A protein surface that sets aromatic rings beside acidic side chains poses a double problem: a binder has to shield the greasy parts from water without burying charges that have no partner. The site considered here, on a nucleotidyltransferase domain-containing protein from Mucilaginibacter, is such a surface, and the binder is a nanobody. All structures and effects described here come from computation, not from experiment.

The target sequence is: MDAIVADNLEEIKLLMQKHGVVKASLFGSAAKDTMTAESDVDFLVNFDSGLSIAEYGDNYFELIYALENLLQREVEIIAEKTLSNPYLIESINNSKVSLL

The starting nanobody is: QVQLQESGGGLVQAGGSLRLSCAVSGSLFGPFSLDWYRQAPGKQRELVASLAGTRFIRYADSVKGRFTITRDNAKNTVYLQMNSLKPEDTAVYYCHAIDFIYGPRSGEGQYWGQGTQVTVSS

Co-folded model of the target and the binder:
Amino acid sequence: MDAIVADNLEEIKLLMQKHGVVKASLFGSAAKDTMTAESDVDFLVNFDSGLSIAEYGDNYFELIYALENLLQREVEIIAEKTLSNPYLIESINNSKVSLL
Amino acid sequence: QVQLQESGGGLVQAGGSLRLSCAVSGSLFGPFSLDWYRQAPGKQRELVASLAGTRFIRYADSVKGRFTITRDNAKNTVYLQMNSLKPEDTAVYYCHAIDFIYGPRSGEGQYWGQGTQVTVSS
Repeated sequence: MDAIVADNLEEIKLLMQKHGVVKASLFGSAAKDTMTAESDVDFLVNFDSGLSIAEYGDNYFELIYALENLLQREVEIIAEKTLSNPYLIESINNSKVSLL
Repeated sequence: QVQLQESGGGLVQAGGSLRLSCAVSGSLFGPFSLDWYRQAPGKQRELVASLAGTRFIRYADSVKGRFTITRDNAKNTVYLQMNSLKPEDTAVYYCHAIDFIYGPRSGEGQYWGQGTQVTVSS
């Protein structure tokens, strides 16, 4: 786990919980400790199923912007329910680290 | 399949106003953004305004305070109100949508309109 995530882990968890995330994992280069200056920080998340469509959409974007402000780099969030590409799923499962 | 249709472009004198419309047909299934881009001859396409979700709005510095992006959910239409137009606003304006259900690296879920010409004369 890259230090940018490890050093901010408690704030990351609080932001995720505030925005309705019930499960989260880190994946990609930040999870493999292979980050470059140009790497995004990638999270796989599950949102509370009780959110309306509008709440889900707004929470998704608000969480990304809050994490980008905290981590001072681009953040990508993938909702687990939207995964359908088997190669992407396998890649994520090979690197993911549970956070929440 | 999502399709985007721009309208409202045209010729206007400097200091004038135009309202661009983008009608969105089809369904967006994930979190999505609706954006306006523009491209002047010989220049790179640049973001003008972005509306992510229902309320997260961003503007290019060059248009802030003069342009306003809004959405009418009942009409499934996004608007760009352009006030105090300047000759440097002359460009083809493109409506753009991203449906984030497909994930950030799939290449799917991005949709562009055909563009509408805005020409601002001095």

Residues are numbered sequentially along each chain, not by an antibody scheme. In the starting model, the nanobody's CDR1, CDR2 and part of CDR3 meet a target helix carrying Asp58, Tyr60, Phe61, Glu62 and Tyr65, while the rest of CDR3 reaches the target's Asp40, Glu76 and Thr82. Each round mutates the running best and is compared with it.

Does A52L improve or worsen predicted binding in round 1? It worsens it. The nanobody's Ala52, in CDR2, rests against the target's Phe61, and with leucine there the complex can no longer be modelled with confidence. Leucine is a reasonable chemical partner for an aromatic ring, so the likely trouble is a lack of room. The starting design remains the running best.

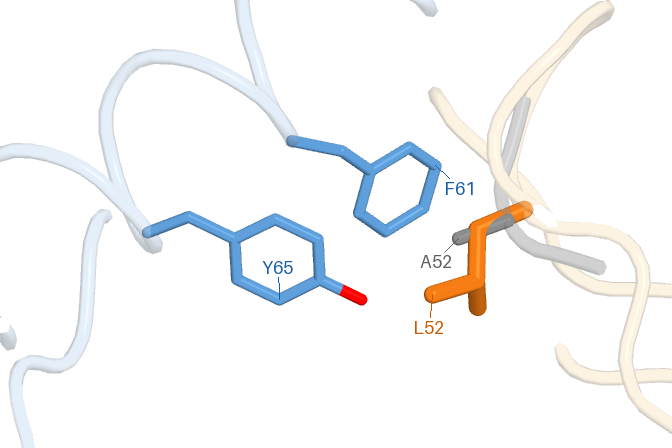
A52L is shown near the target's Phe61 and Tyr65, with the old side chain in gray, the new one in orange and target residues in blue. These views use one predicted model apiece and draw its polar contacts as dashes; the description keeps to bonds found in a majority of the models.

Is the F32T variant of round 2 predicted to bind more strongly? Yes, it appears to. The nanobody's Phe32, in CDR1, only grazes the target's Phe61, and the smaller, more polar threonine does the same. These contacts do not explain the gain, though shedding a bulky ring may let the loop settle more comfortably. F32T is carried forward into the running best.

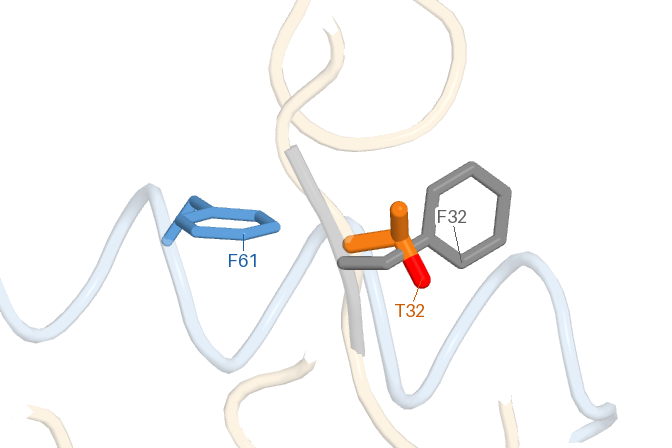
F32T is shown with the target's Phe61.

Does T54S leave binding intact in round 3? No, it is predicted to impair it. The nanobody's Thr54, in CDR2, hydrogen bonds to the target's Asp58 through both backbone and side chain, and also lies snugly against it. Serine keeps the hydrogen bonding but loses the close fit. The two residues differ only by a methyl group, which presumably fills useful space or steadies the hydroxyl. Thr54 stays.

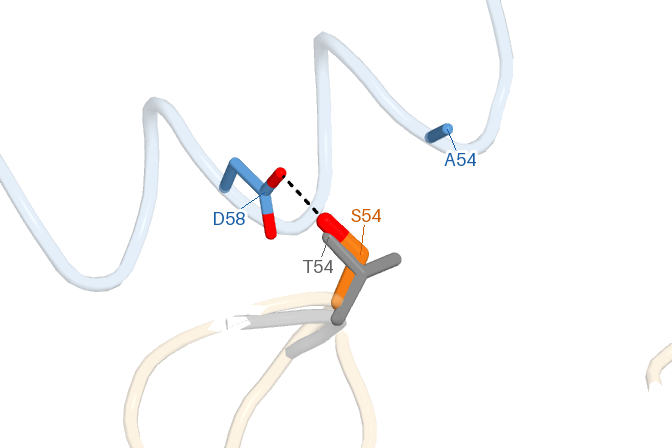
T54S is shown with the target's Ala54 and Asp58.

What happens if round 4 goes with R55T and P104Q? Predicted binding gets weaker. The nanobody's Arg55, in CDR2, forms salt bridges with the target's Asp58 and Glu62, whereas the short, uncharged threonine merely brushes Asp58. In CDR3, Pro104 sits against the target's Glu76, and glutamine replaces that contact with a backbone hydrogen bond. Lost charge pairing is a plausible cause, but so is the loss of proline's rigidity, and the round cannot separate them. Neither mutation is kept.

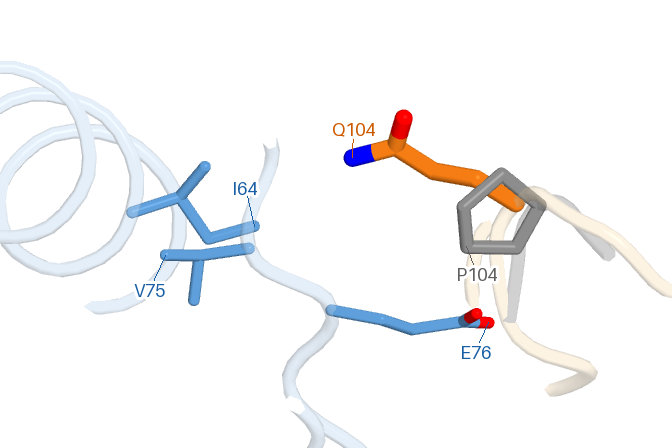
P104Q is shown with the target's Ile64, Val75 and Glu76.

Is I101W tolerated in round 5 without loss of affinity? Yes, predicted affinity is about the same. The nanobody's Ile101, in CDR3, leans on the target's Thr82 and makes a backbone hydrogen bond to it. Tryptophan still leans on Thr82 but gives up the bond. Its broader surface may offset that loss, yet it brings no net advantage, and the running best keeps isoleucine.

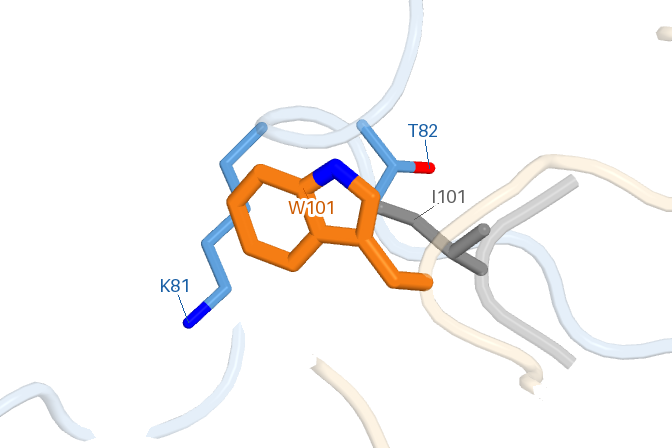
I101W is shown with the target's Lys81 and Thr82.

Do G103N and P104V together improve or worsen predicted binding in round 6? Neither; the pair looks neutral. The nanobody's Gly103, in CDR3, has no lasting contact with the target, and asparagine there just reaches the target's Glu76, Ile78 and Leu88. Next door, valine touches Glu76 more lightly than proline does. A small gain and a small loss may cancel, or neither mutation may matter much. The running best is unchanged.

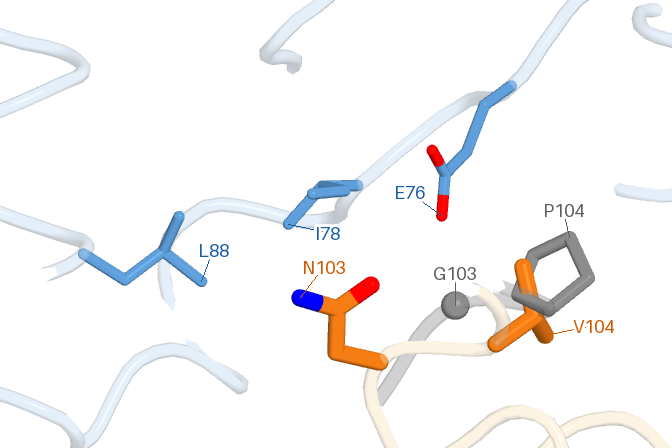
P104V and G103N are shown with the target's Glu76, Ile78 and Leu88.

Is round 7's variant, with T54L and F56P, predicted to bind more strongly? No, it appears to bind far more weakly, and no reliable arrangement of the complex emerges. In the running best, the nanobody's Thr54 hydrogen bonds to the target's Asp58, and its Phe56 spreads across the target's Asp58, Phe61, Glu62 and Tyr65. Leucine has no hydroxyl to offer the carboxylate, while proline removes the aromatic ring and constrains the CDR2 backbone. Either could be responsible, and both are dropped.

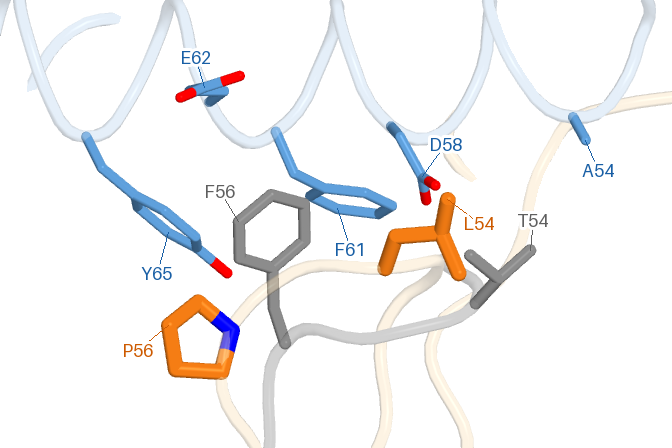
T54L and F56P are shown with the target's Ala54, Asp58, Phe61, Glu62 and Tyr65, with the variant laid onto the earlier design's pose.

Do A52F and R105Y leave binding intact in round 8? No, they are predicted to impair it severely, leaving the binding mode uncertain. Phenylalanine puts a large ring where the nanobody's Ala52 meets the target's Phe61, probably crowding it as leucine seems to. In CDR3, the running best's Arg105 pairs with the target's Asp40, Asp42 and Glu76, an acidic cluster whose charge tyrosine cannot balance. The blame cannot be divided, and neither mutation is kept.

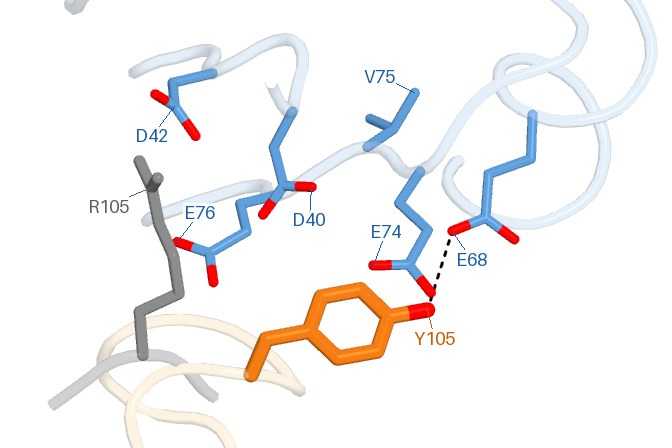
R105Y is shown with the target's Asp40, Asp42, Glu68, Glu74, Val75 and Glu76.

What happens if round 9 goes with F56G and I101V? Binding is predicted to weaken. Glycine at the nanobody's position 56 retains none of phenylalanine's contacts along the target helix. Valine at its position 101 preserves both the fit against the target's Thr82 and the backbone hydrogen bond. The contacts therefore point toward the uncovered helix as the cause, although neither mutation is tested alone. The running best stands.

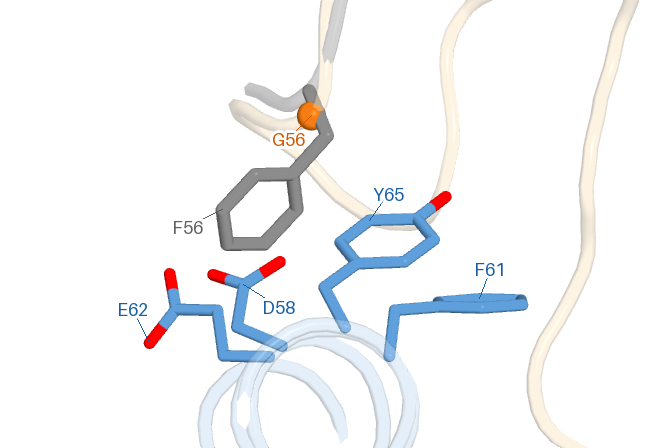
F56G is shown with the target's Asp58, Phe61, Glu62 and Tyr65.

Are A52V and G103H tolerated in round 10 without loss of affinity? No, predicted affinity falls sharply, and the nanobody cannot be placed with confidence. Valine adds a branch where the nanobody's Ala52 touches the target's Phe61, and histidine adds a ring where Gly103 makes no sustained contact. The result fits a tight space at position 52, but the histidine may contribute as well. Both are discarded.

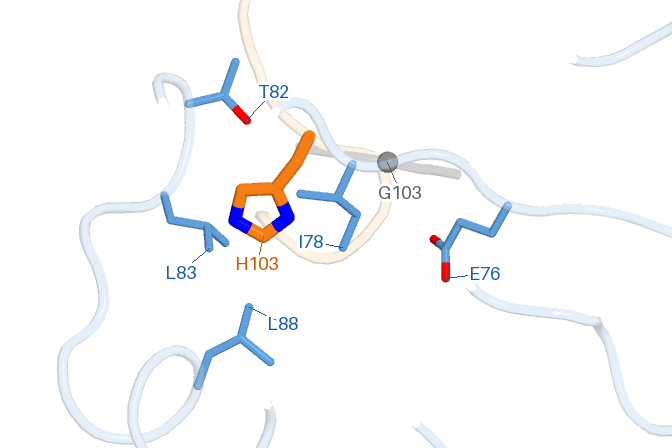
G103H is shown with the target's Glu76, Ile78, Thr82, Leu83 and Leu88.

Does P31L improve or worsen predicted binding in round 11? It worsens it greatly. The nanobody's Pro31, in CDR1, nestles among the target's Tyr56, Gly57, Tyr60 and Phe61, and the leucine variant yields no dependable model of the complex. Proline's compact ring suits aromatic faces and can approach a helix closely where glycine leaves a gap. Leucine is also nonpolar, so shape or loop rigidity is probably what matters. Pro31 stays.

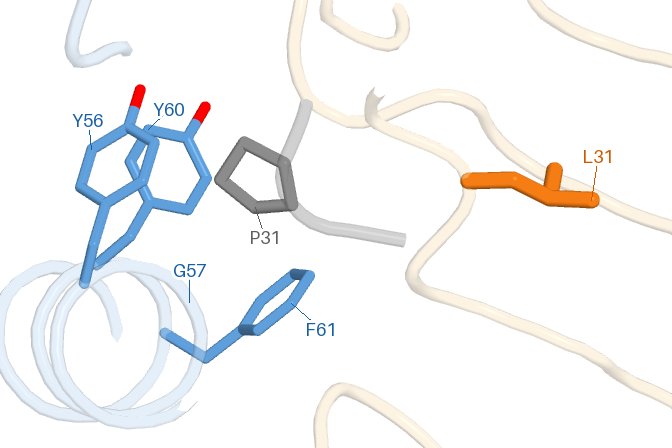
P31L is shown with the target's Tyr56, Gly57, Tyr60 and Phe61, with the variant laid onto the earlier design's pose.

Is round 12's variant, with F56L and G103N, predicted to bind more strongly? Yes, it appears to bind far more strongly. The nanobody's Leu56 keeps the nonpolar contacts with the target's Phe61 and Tyr65 but, unlike phenylalanine, no longer presses on the acidic Asp58 and Glu62. Where the nanobody's Gly103 offered no steady partner, Asn103 lies against the target's Ile78 and hydrogen bonds to the backbone of Thr82.

The interface shifts elsewhere too. The nanobody's Arg58 now meets the target's Tyr65, and its Arg105 settles against the target's Phe27 and Leu88. Meanwhile its Pro31 loses the target's Tyr60, and its Ile101 nearly lets go of Thr82. Since G103N gives no gain alongside P104V in round 6, it may need Pro104 or Leu56, or the leucine may supply most of the benefit. Both mutations join F32T in the running best.

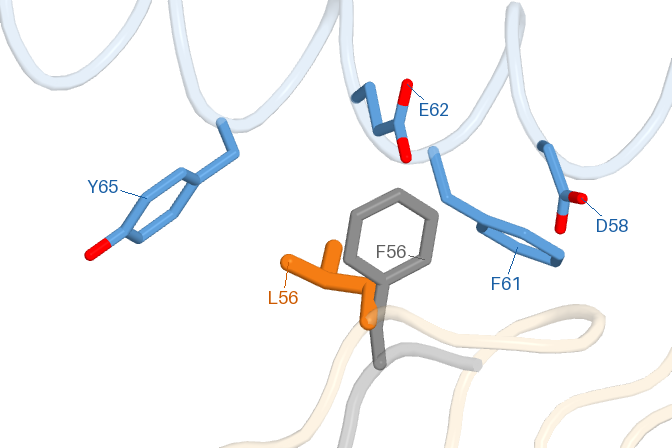
F56L is shown with the target's Asp58, Phe61, Glu62 and Tyr65.

Do R55K and N103Y leave binding intact in round 13? No, the predicted loss is large. Lysine at the nanobody's position 55 keeps the salt bridge to the target's Glu62 but not the one to Asp58. Tyrosine at its position 103 touches the target's Ile78 and Leu88 but forfeits the hydrogen bond to the Thr82 backbone. The nanobody's Pro104 also leaves Ile78, and its Arg105 leaves Phe27 and Leu88, which suggests that the ring displaces its neighbors. Either mutation could be costly, and neither is kept.

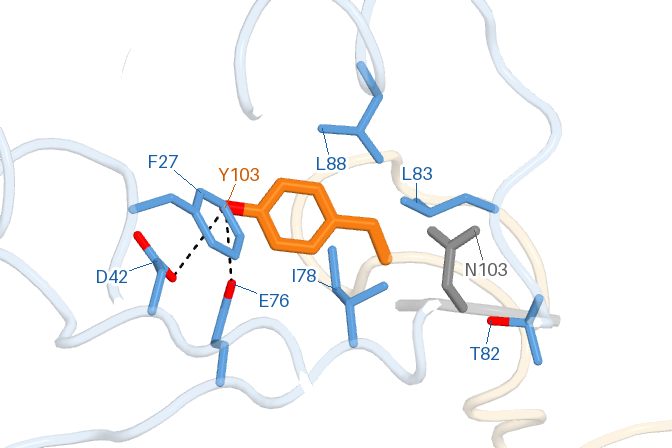
N103Y is shown with the target's Phe27, Asp42, Glu76, Ile78, Thr82, Leu83 and Leu88.

What happens if round 14 goes with R55K and I101W? Predicted binding gets much weaker. The nanobody's Lys55 again pairs with the target's Glu62 alone, probably because its amino group cannot span neighboring carboxylates as arginine's broad guanidinium does. Trp101, like the isoleucine it replaces, only skims the target's Thr82, and the nanobody's Asn103 slips off the target's Ile78. The running best stands.

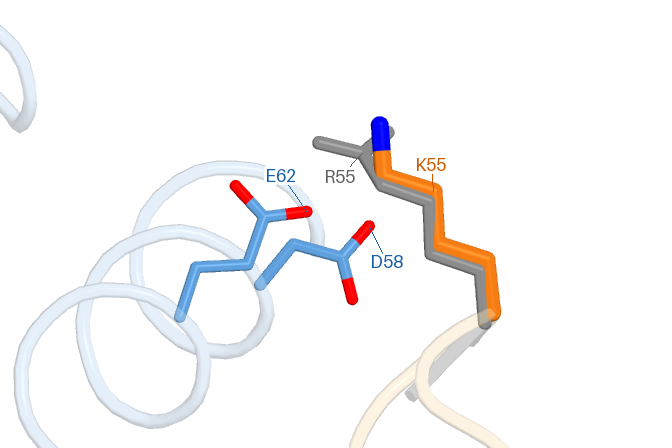
R55K is shown with the target's Asp58 and Glu62.

Is I101W alone tolerated in round 15 without loss of affinity? No, predicted affinity drops. Both side chains make only glancing contact with the target's Thr82, so the contacts do not explain the drop. The same mutation is neutral in round 5, and perhaps the shifted CDR3 now accommodates bulk less easily. The loss is smaller than in round 14, which suggests that R55K adds a cost of its own there. Ile101 stays.

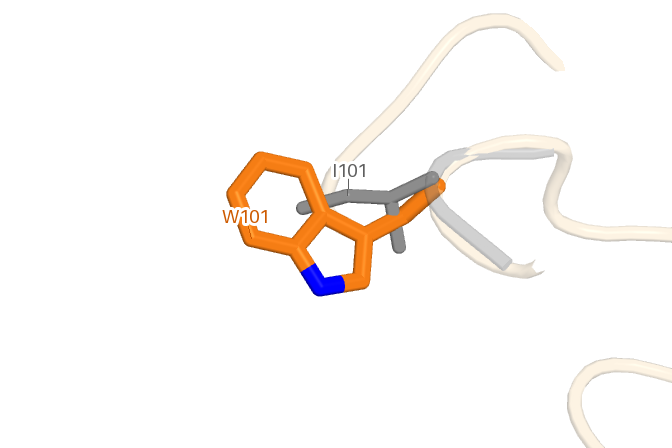
I101W is shown with no target residue close enough to be drawn.

Do I101W and N103Y together improve or worsen predicted binding in round 16? They worsen it markedly. The nanobody's Trp101 now makes firmer contact with the target's Thr82, but Tyr103 again trades asparagine's hydrogen bond for contact with the target's Leu88. The nanobody's Arg105 leaves the target's Phe27 and Leu88 and picks up Asp40, while its Pro31 and Ser33 gain contact with the target's Tyr60 and Phe61, respectively. Despite these additions, the pair fares worse than I101W alone, implicating the tyrosine. Neither mutation is kept.

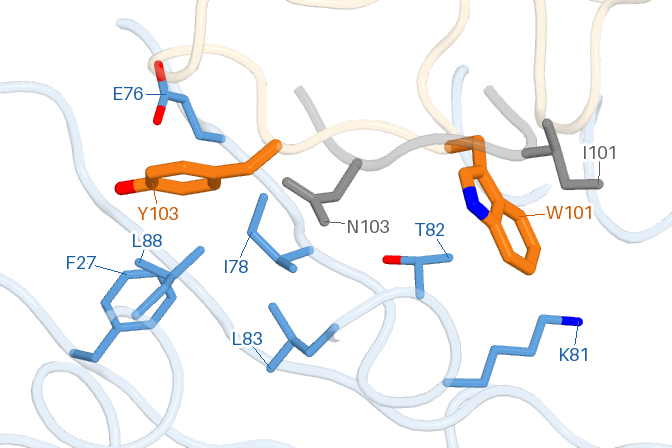
N103Y and I101W are shown with the target's Phe27, Glu76, Ile78, Lys81, Thr82, Leu83 and Leu88.

Is round 17's variant, with R55K and F100G, predicted to bind more strongly? No, it appears to bind far more weakly. The nanobody's Lys55 holds only the target's Glu62. In CDR3, Phe100 lies against the target's Tyr60 and Phe61, whereas glycine leaves those rings and just brushes Thr82. The nanobody's Ile98 gains contact with Phe61, but its Asn103 loses both Ile78 and the bond to Thr82. Lost aromatic contact, a looser loop and poorer charge pairing may all contribute, and both mutations are dropped.

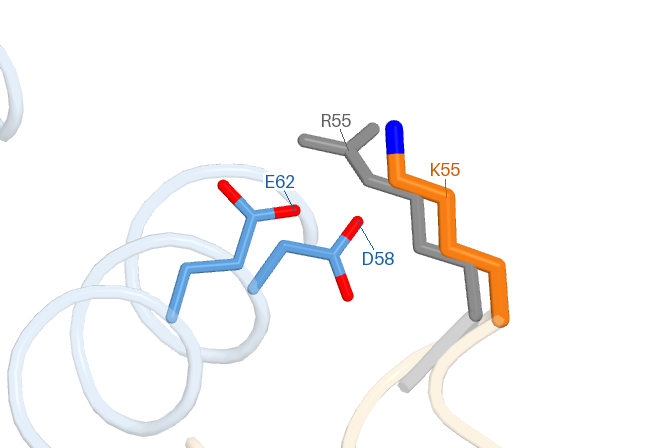
R55K is shown with the target's Asp58 and Glu62.

The best design overall is the one from round 12, carrying F32T, F56L and G103N. It is predicted to bind far better than the starting nanobody, and its modelled interface is moderately confident.

Its sequence is: QVQLQESGGGLVQAGGSLRLSCAVSGSLFGPTSLDWYRQAPGKQRELVASLAGTRLIRYADSVKGRFTITRDNAKNTVYLQMNSLKPEDTAVYYCHAIDFIYNPRSGEGQYWGQGTQVTVSS

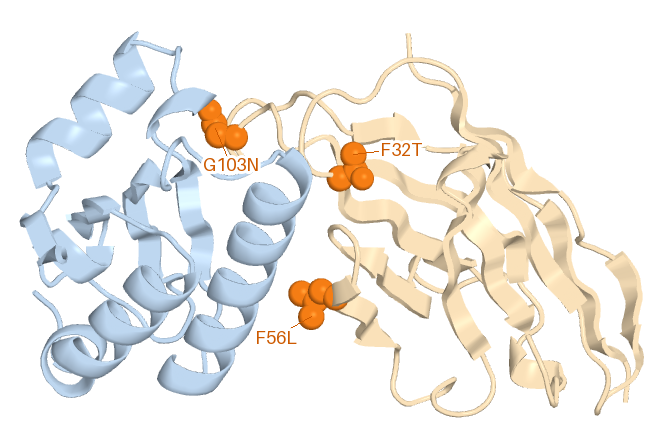
The whole final complex is shown with the target in pale blue, the binder in pale orange and the side chains that differ from the start as orange spheres.

The predictions favor a binder that covers the target's aromatic helix face with closely fitting nonpolar side chains: proline at 31, alanine at 52, leucine at 56 and phenylalanine at 100, all touching the target's Phe61. Threonine is preferred to phenylalanine at the binder's position 32. For the helix's acids, they favor the binder's Thr54 against Asp58 and its Arg55 spanning Asp58 and Glu62.

In CDR3, they favor Asn103 bonded to the target's Thr82 backbone, Pro104 against the target's Glu76 and Ile78, and Arg105 pairing with the target's Asp42 and Glu76 while lying along Phe27 and Leu88. The support is most direct at binder positions 31, 32, 52, 54 and 101, where mutations are tested singly; the other preferences rest on paired mutations and modelled contacts. The changes to avoid in the binder are extra bulk at 31 or 52, large rings at 101 or 103, serine for Thr54, glycine at 56 or 100, and replacing Arg55 or Arg105, even with lysine in the case of Arg55.